User: The target is a DUF7644 domain-containing protein: MNKFKKWFNKKILGNINSVYKVTYKYTTQSGREEDLVIRVIESNTVKAKYKADDLVMSKIAYKDNIKFVNIREE

The starting binder is a nanobody, numbered sequentially: QVQLQESGGGLVQAGGSLTLSCAVSGLTFSLLAYGWFRQAPGKEREFVAAILSGGGSTYYTDSVKGRFTISRDNAKNTVFLQMNSLKPEDTAVYYCAASRYFIQTSSRPGSGMDYWGQGTQVTVSS

Co-folded model of the target and the binder:
């Protein structure tokens, strides 16, 4: 894909996917604070955050006190 | 839509080496992580190693650090586990896994893998 088409797909259409690192913190039952890191493939931060939140709800057994920290494109 | 096929298992003497291979096919461009898990008789399946498709970051369970190496051949869509200095405690069925996401905590990398292979037996004799 040439540079213009790549730029157009990313900038105008939002078609180029990236890996997003979504970080949460939670408190364990023993009171220790731990990081929860979820990596997903998406086309933008909004979709990536939604997918990561969905994974928290569906895949993480202990959900109490989970707080979003940040998201970044890798 | 993703298929995983392990190979390379077998019988090896303690102190020996073995290389496991995992052929990955199907919609592989969507995969973010690959891993190896193992299950000894009467035990729960446990995490062994993982590698991220982007950047190549690797993760290992403590009992295999320094002895096992996970790697990937992107061109062939193949994941490897090089196992050196094998111990009888490494005896297990080894499973290849792959996922469209990667979930990790300080204590549990690689939770919730999407796709699994059928397993290959590794037996380490004393």
């Amino acid at each position: 894909m040439n540079k213009f088409k790549k730029w157009f797909n990313k900038k105008i259409l939002g078609n180029i996917n990236s890996v997003y690192k979504v970080t949460y913190k939670y408190t364990t039952q023993s009171g220790r604070e731990e990081d929860l890191v979820i990596r997903v493939i998406e086309s933008n931060t909004v979709k990536a955050k939604y997918k990561a939140d969905d994974l928290v709800m569906s895949k993480i057994a202990y959900k109490d006190n989970i707080k979003f920290v940040n998201i970044r494109e890798e | 839509q993703v298929q995983l096929q392990e190979s390379g298992g077998g019988l090896v003497q303690a102190g020996g080496s073995l290389t496991l291979s995992c052929a990955v096919s199907g919609l592989t461009f969507s995969l973010l992580a690959y891993g190896w898990f193992r299950q000894a008789p009467g035990k729960e399946r446990e995490f062994v190693a993982a590698i991220l498709s982007g950047g190549g970051s690797t993760y290992y369970t403590d009992s295999v650090k320094g002895r096992f190496t996970i790697s990937r051949d992107n061109a062939k869509n193949t994941v490897f586990l090089q196992m050196n200095s094998l111990k009888p405690e490494d005896t297990a069925v080894y499973y290849c896994a792959a996922s469209r996401y990667f979930i990790q905590t300080s204590s549990r990398p690689g939770s919730g893998m999407d796709y699994w292979g059928q397993g290959t037996q590794v037996t380490v004799s004393s």

Expert: All structures and binding effects here are computed, not measured.

User: Binder Phe102 makes a backbone hydrogen bond with target Arg39, while binder Ser111 has no steady contact. Do Phe102 to Trp and Ser111 to Leu affect binding at all?

Expert: Yes, they strengthen predicted binding, making this design the reference that later mutations build on. Trp102 keeps the bond and Leu111 grazes target Ile60, though binder Gln104 loses its hydrogen bond to Arg39. Added nonpolar surface may help.

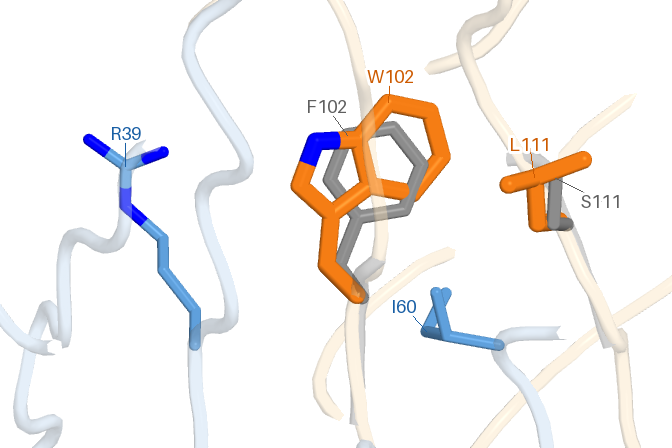
Phe102 to Trp and Ser111 to Leu (old gray, new orange), with target Arg39 and Ile60 (blue). Throughout, dashed lines are the polar contacts of just the one model drawn; the discussion ignores those that don't recur across predictions.

User: Should Ser30 to Thr, Leu31 to Glu and Tyr101 to Arg worsen binding? The first two positions graze target Ile41; Tyr101 rests against target Leu55.

Expert: Yes, predicted binding is far worse, with no reliable placement. Arginine may suit nonpolar Leu55 poorly.

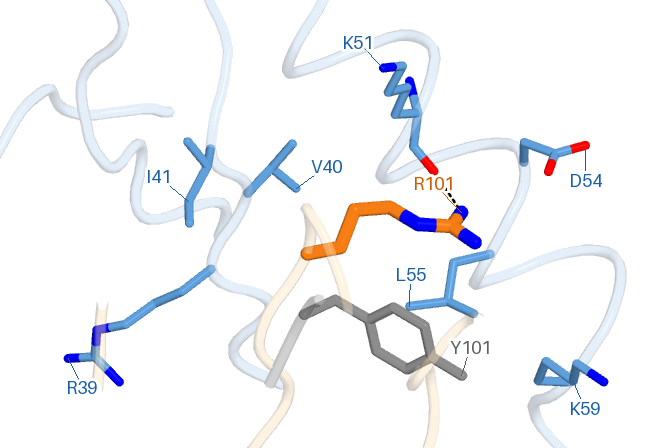
Tyr101 to Arg, near target Leu55 and Lys59.

User: Which way does affinity move with Leu31 to Met, Leu32 to Thr and Thr105 to Ser? Leu31 grazes target Ile41, Leu32 nestles against target Val19, Arg39, Val40 and Ile41, and Thr105 meets target Tyr26.

Expert: Sharply downward, in the prediction. No convincing complex forms, perhaps because small, polar threonine cannot cover Leu32's largely hydrophobic patch.

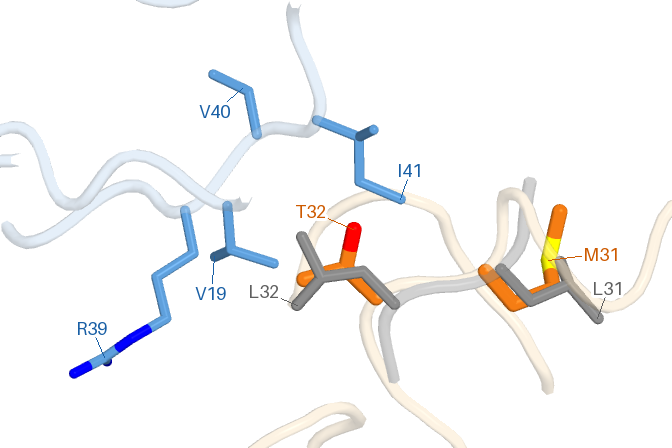
Leu32 to Thr and Leu31 to Met, overlaid on the reference pose near target Val19 and Ile41.

User: Is binding better or worse after Gly54 to Arg, Gly55 to Ser and Gln104 to Glu? Neither glycine has steady contacts; Gln104 lies against target Val37, bonded backbone to backbone.

Expert: Better, as modelled, and this becomes the reference. Glu104 keeps those contacts and adds a salt bridge to target Arg39, Arg54 reaches target Val19, and Ser55 stays free. Either new contact could contribute.

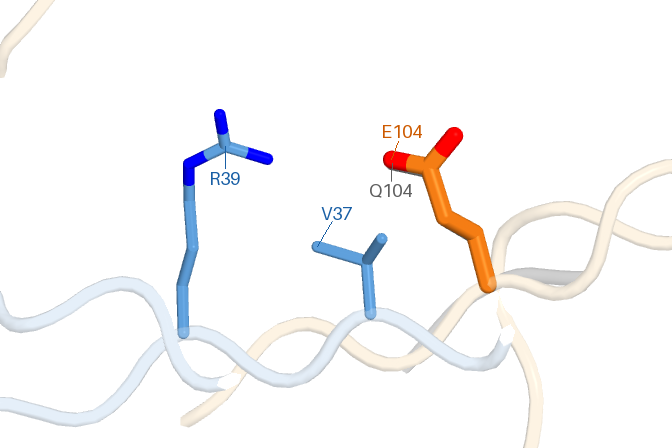
Gln104 to Glu, with target Val37 and Arg39.

User: Are Ser106 to Val and Leu111 to Phe beneficial, detrimental or neutral? Ser106 touches target Glu34 and pairs backbones with target Asp35; Leu111 grazes target Ile60.

Expert: Detrimental, by prediction. Phe111 sits more fully against Ile60, but Val106 loses the backbone bond, which probably matters more.

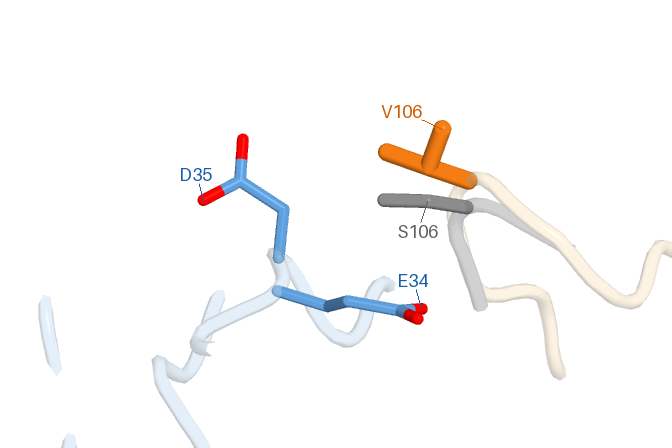
Ser106 to Val, with target Glu34 and Asp35.

User: Do Phe29 to Ser, Leu31 to Ile, Arg100 to Glu and Ser106 to Pro change binding? The first two lack steady contacts, Arg100 grazes target Ile41, and Ser106 holds target Glu34 and Asp35.

Expert: Yes, they weaken computed binding. Ile31 and Glu100 only skim the target, and binder Trp102 loses the packing it has against target Arg39 in the reference. Proline has no amide hydrogen and loses the Asp35 bond, a plausible cause.

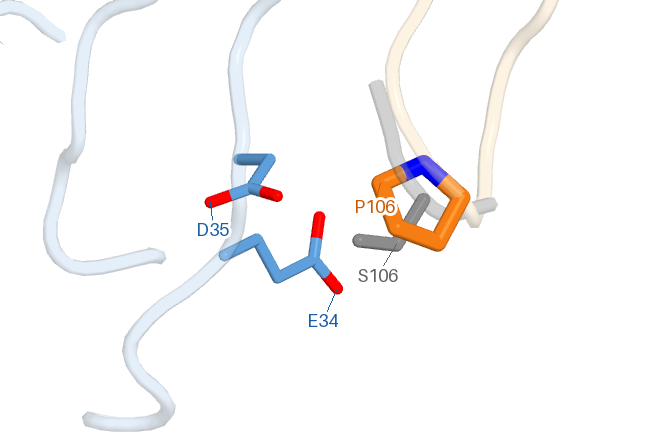
Ser106 to Pro, with target Glu34 and Asp35.

User: Should Leu32 to Tyr with Trp102 to Phe bind worse? Leu32 contacts target Val19, Arg39 and Ile41; Trp102 lies along Arg39.

Expert: Yes, it is expected to bind far worse, and no dependable pose emerges. Tyrosine may be too bulky for leucine's place.

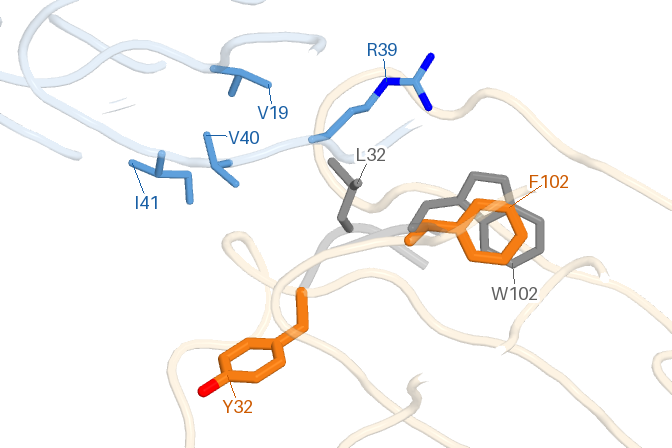
Trp102 to Phe and Leu32 to Tyr, near target Val19, Arg39 and Ile41.

User: Where does affinity go with Phe29 to Leu, Ser55 to Arg and Glu104 to Arg? Only Glu104 has steady contacts, with target Val37 and Arg39.

Expert: Steeply downward, as computed. Arg55 reaches target Glu74 and Arg104 keeps Val37, but Arg39 loses the salt bridge and binder Trp102's packing. Repulsion between Arg104 and Arg39 is a likely factor.

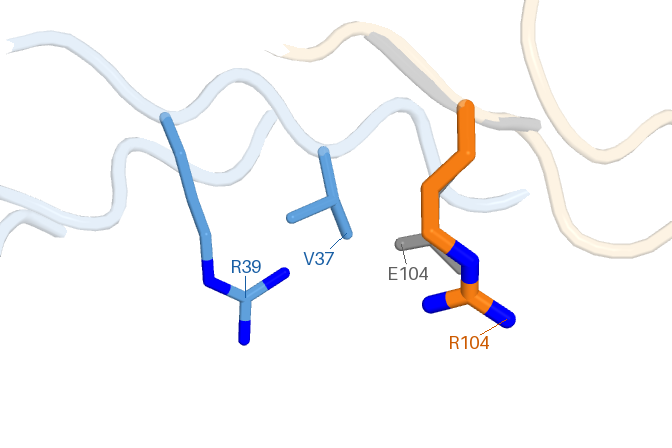
Glu104 to Arg, with target Val37 and Arg39.

User: Is binding better or worse after Leu52 to Ala, Ser106 to Arg, Leu111 to Ile and Gly112 to Arg? Ser106 holds target Glu34 and Asp35; the others brush target Arg39, Ile60 and Lys59, respectively.

Expert: Much worse, the prediction suggests. Without a trustworthy pose the cause is unclear, though Arg112 might repel Lys59.

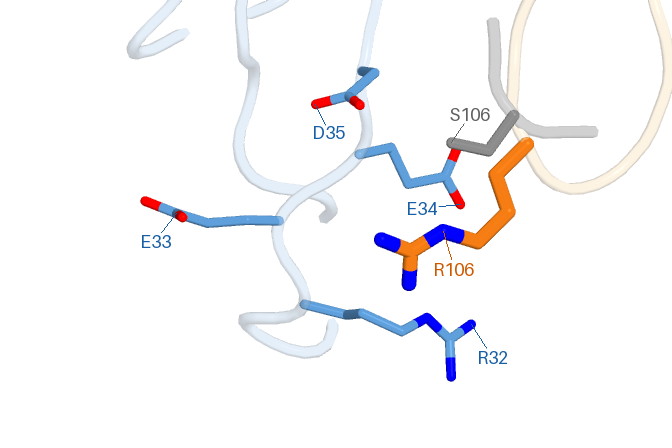
Ser106 to Arg, near target Arg32, Glu34 and Asp35.

User: Which label fits Ser30 to Ala, Tyr101 to Lys and Ser106 to Pro? Ser30 grazes target Ile41, Tyr101 meets target Leu55, and Ser106 bonds to target Asp35.

Expert: Strongly detrimental, as predicted, with no settled pose. Losing both an aromatic ring and a backbone hydrogen-bond donor could explain it.

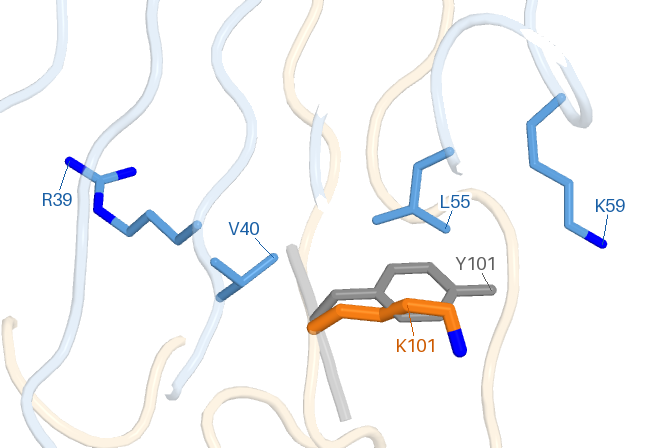
Tyr101 to Lys, near target Leu55 and Lys59.

User: Do Leu32 to Trp and Thr105 to Lys affect binding? Leu32 covers target Val19, Arg39 and Ile41; Thr105 meets target Tyr26.

Expert: Yes, they greatly weaken modelled binding, leaving the placement uncertain. Either larger side chain may crowd the interface.

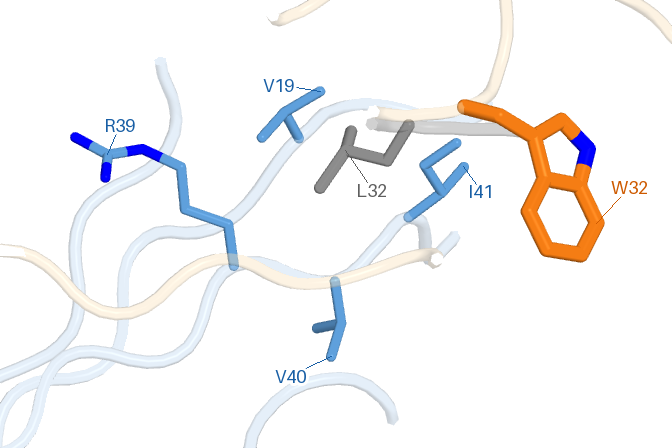
Leu32 to Trp, overlaid on the reference pose near target Val19, Arg39 and Ile41.

User: Should Leu32 to Ile, Ser107 to Phe and Leu111 to Ile worsen binding? Leu32 covers that same patch, Ser107 hydrogen-bonds to target Glu34, and Leu111 grazes target Ile60.

Expert: Yes, predicted binding is worse. Ile32 loses target Val19, Phe107 touches Glu34 without bonding, and Ile111 skims target Lys59 and Ile60. Isoleucine's different branching or the missing hydroxyl may be responsible.

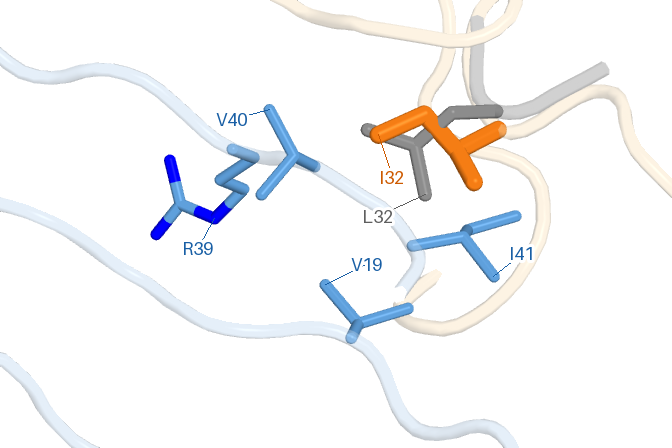
Leu32 to Ile, near target Val19, Arg39 and Ile41.

User: Which way does affinity move with Ser53 to Thr, Ser57 to Thr, Arg100 to Glu and Pro109 to Leu? Only Arg100 touches the target, lightly, at Ile41.

Expert: Upward, by prediction, giving a new reference. Contacts at those positions are unchanged, but target Lys59 gains a hydrogen bond from binder Tyr101 and a salt bridge from binder Asp114, while binder Glu104 loses its bridge. The benefit may come indirectly, through loop shape or charge.

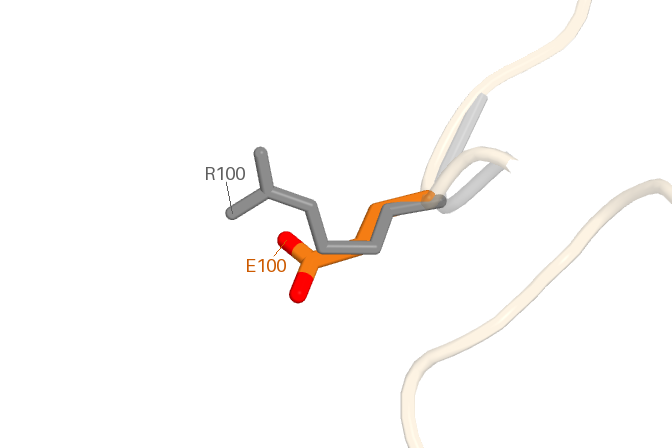
Arg100 to Glu, with no target residue near enough to draw.

User: Is binding better or worse after Ser30 to Asn, Leu32 to Ile, Tyr59 to Asn and Leu111 to Phe? Ser30 and Leu111 brush target Ile41 and Ile60, Leu32 covers target Arg39 through Ile41, and Tyr59 hydrogen-bonds to Arg39.

Expert: Worse, as modelled. Asn30 brushes target Asn17, Ile32 adds target Val19 and Phe111 presses on Ile60. However, Asn59 loses Arg39 and binder Ser106 trades its target Asp35 bonds for one to Glu34, losses that may outweigh the gains.

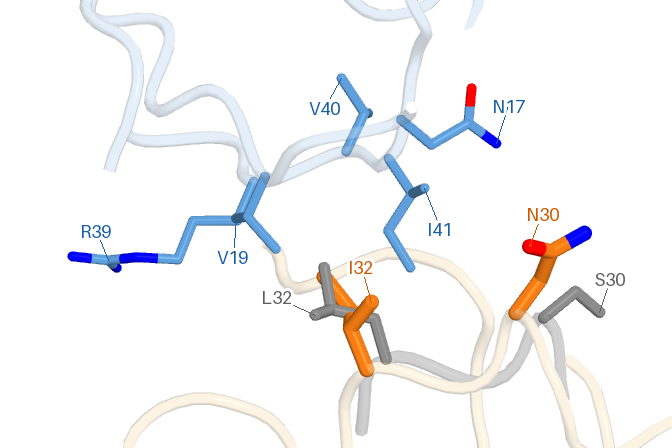
Leu32 to Ile and Ser30 to Asn, near target Asn17, Val19 and Ile41.

User: How would you label Leu32 to Trp, Trp102 to Phe, Thr105 to Trp and Ser106 to Asn? The first two share target Arg39, Thr105 meets target Tyr26, and Ser106 bonds to target Asp35.

Expert: Strongly detrimental in the computation, with no credible pose. The two new tryptophans may not fit.

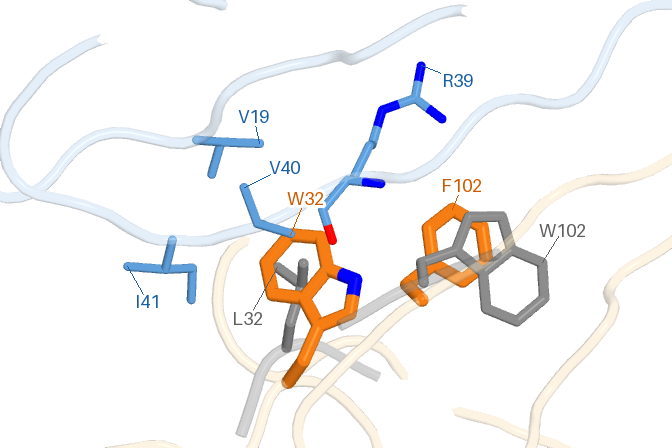
Leu32 to Trp and Trp102 to Phe, near target Arg39 and Ile41.

User: Do Leu32 to Ile, Leu52 to Phe, Thr105 to Ile and Ser106 to Leu alter binding? Leu32 covers target Arg39 through Ile41, Leu52 grazes Arg39, and the others hold target Tyr26, Glu34 and Asp35.

Expert: Yes, predicted binding weakens greatly. The first three gain packing, but Leu106 loses steady contact and target Lys59 loses its bonds to binder Tyr101 and Asp114. Extra packing apparently cannot replace these polar links.

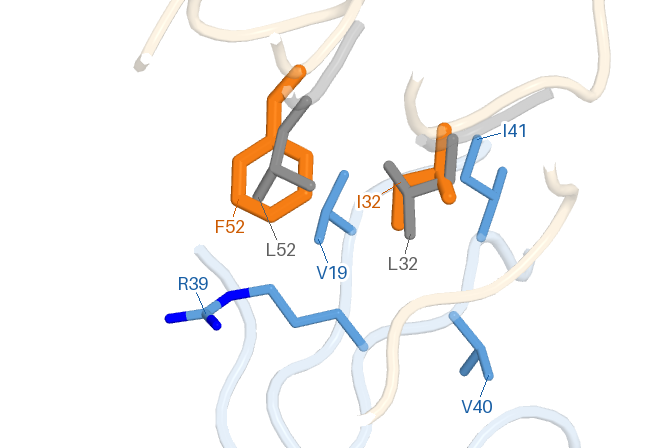
Leu32 to Ile and Leu52 to Phe, near target Val19 and Arg39.

User: Should Arg54 to Gly, Ser55 to Gly and Trp102 to Phe worsen binding? Arg54 meets target Val19, Ser55 is free, and Trp102 lies along target Arg39.

Expert: Yes, worse binding is expected. Phe102 keeps the backbone bond, but both positions 54 and 102 lose their packing, suggesting that at least one larger side chain is useful.

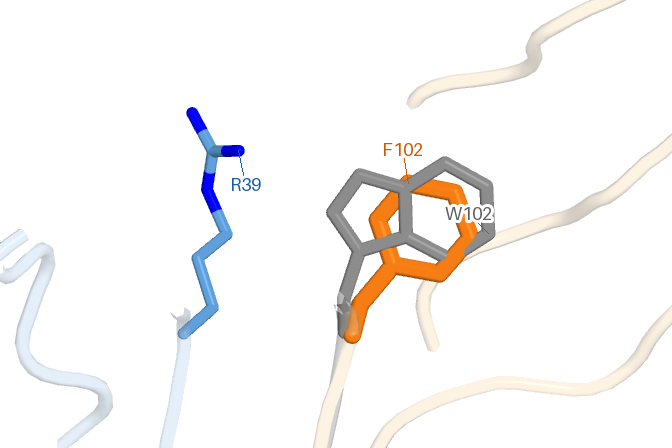
Trp102 to Phe, with target Arg39.

User: Where does affinity go with Leu32 to Gln and Ser106 to Asn? Leu32 covers target Arg39 through Ile41; Ser106 holds target Glu34 and Asp35.

Expert: Far downward, as computed, without a reliable complex. Polar glutamine probably suits the hydrophobic patch poorly, and Asn106 may also contribute.

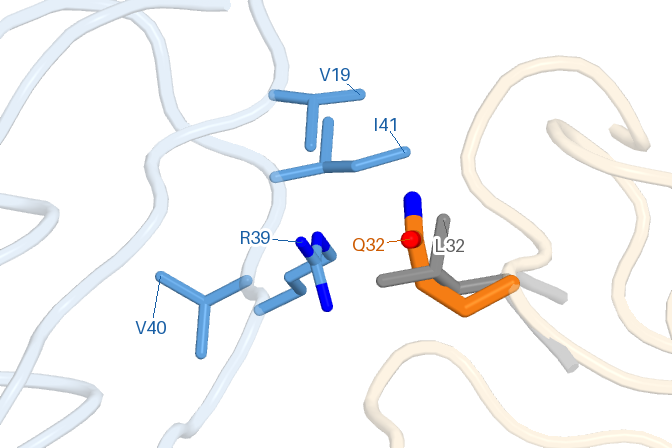
Leu32 to Gln, near target Arg39, Val40 and Ile41.

User: Is binding better or worse after Leu32 to Val and Gly112 to Glu? Leu32 covers that same patch; Gly112 grazes target Lys59.

Expert: Much worse, by prediction. Val32 keeps its partners and Glu112 forms a salt bridge with Lys59, but binder Tyr101 loses its Lys59 bond and binder Ser106 its backbone pairing with target Asp35. The new bridge may pull the loop out of position.

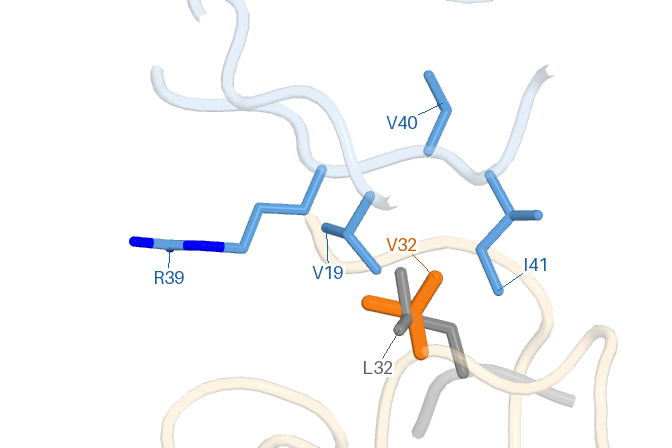
Leu32 to Val, with target Arg39, Val40 and Ile41.

User: Which design is best overall?

Expert: The current reference, predicted to bind far better than the start, with a confidently modelled interface. It carries Thr53, Arg54, Ser55, Thr57, Glu100, Trp102, Glu104, Leu109 and Leu111: QVQLQESGGGLVQAGGSLTLSCAVSGLTFSLLAYGWFRQAPGKEREFVAAILTRSGTTYYTDSVKGRFTISRDNAKNTVFLQMNSLKPEDTAVYYCAASEYWIETSSRLGLGMDYWGQGTQVTVSS

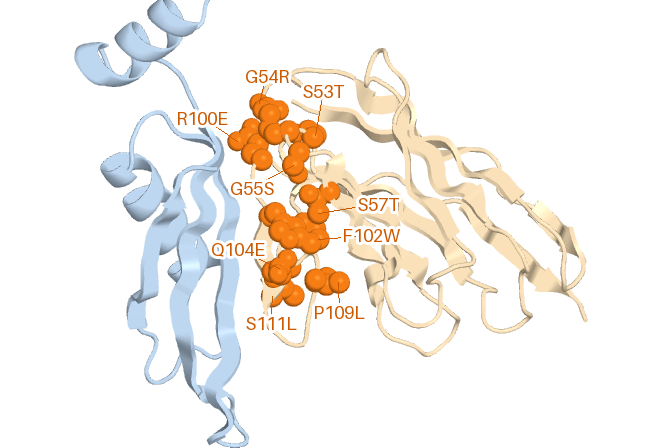
The final complex, target pale blue and binder pale orange, with mutated side chains as orange spheres.

User: What does this target want from a binder?

Expert: The predictions favor a CDR3 loop running along a target strand, with binder Trp102, Glu104 and Ser106 bonded backbone to backbone with target Arg39, Val37 and Asp35. Alongside, they favor small hydroxyl-bearing residues at binder positions 105 to 107, facing target Tyr26 and Glu34. Binder Tyr101 lays an aromatic side chain against target Leu55 and joins nonpolar Ile103 and acidic Asp114 around target Lys59. From the other loops, they favor leucine's particular shape at position 32 against target Arg39 through Ile41, Arg54 against target Val19, and Tyr59 bonding to Arg39.

No mutation appears alone, so individual roles are inferred. Still, the predictions disfavor replacing binder Leu32, Thr105 or Ser106, or putting positive charge at 101 or 104. They also disfavor gaining packing or a salt bridge at the cost of the backbone pairing.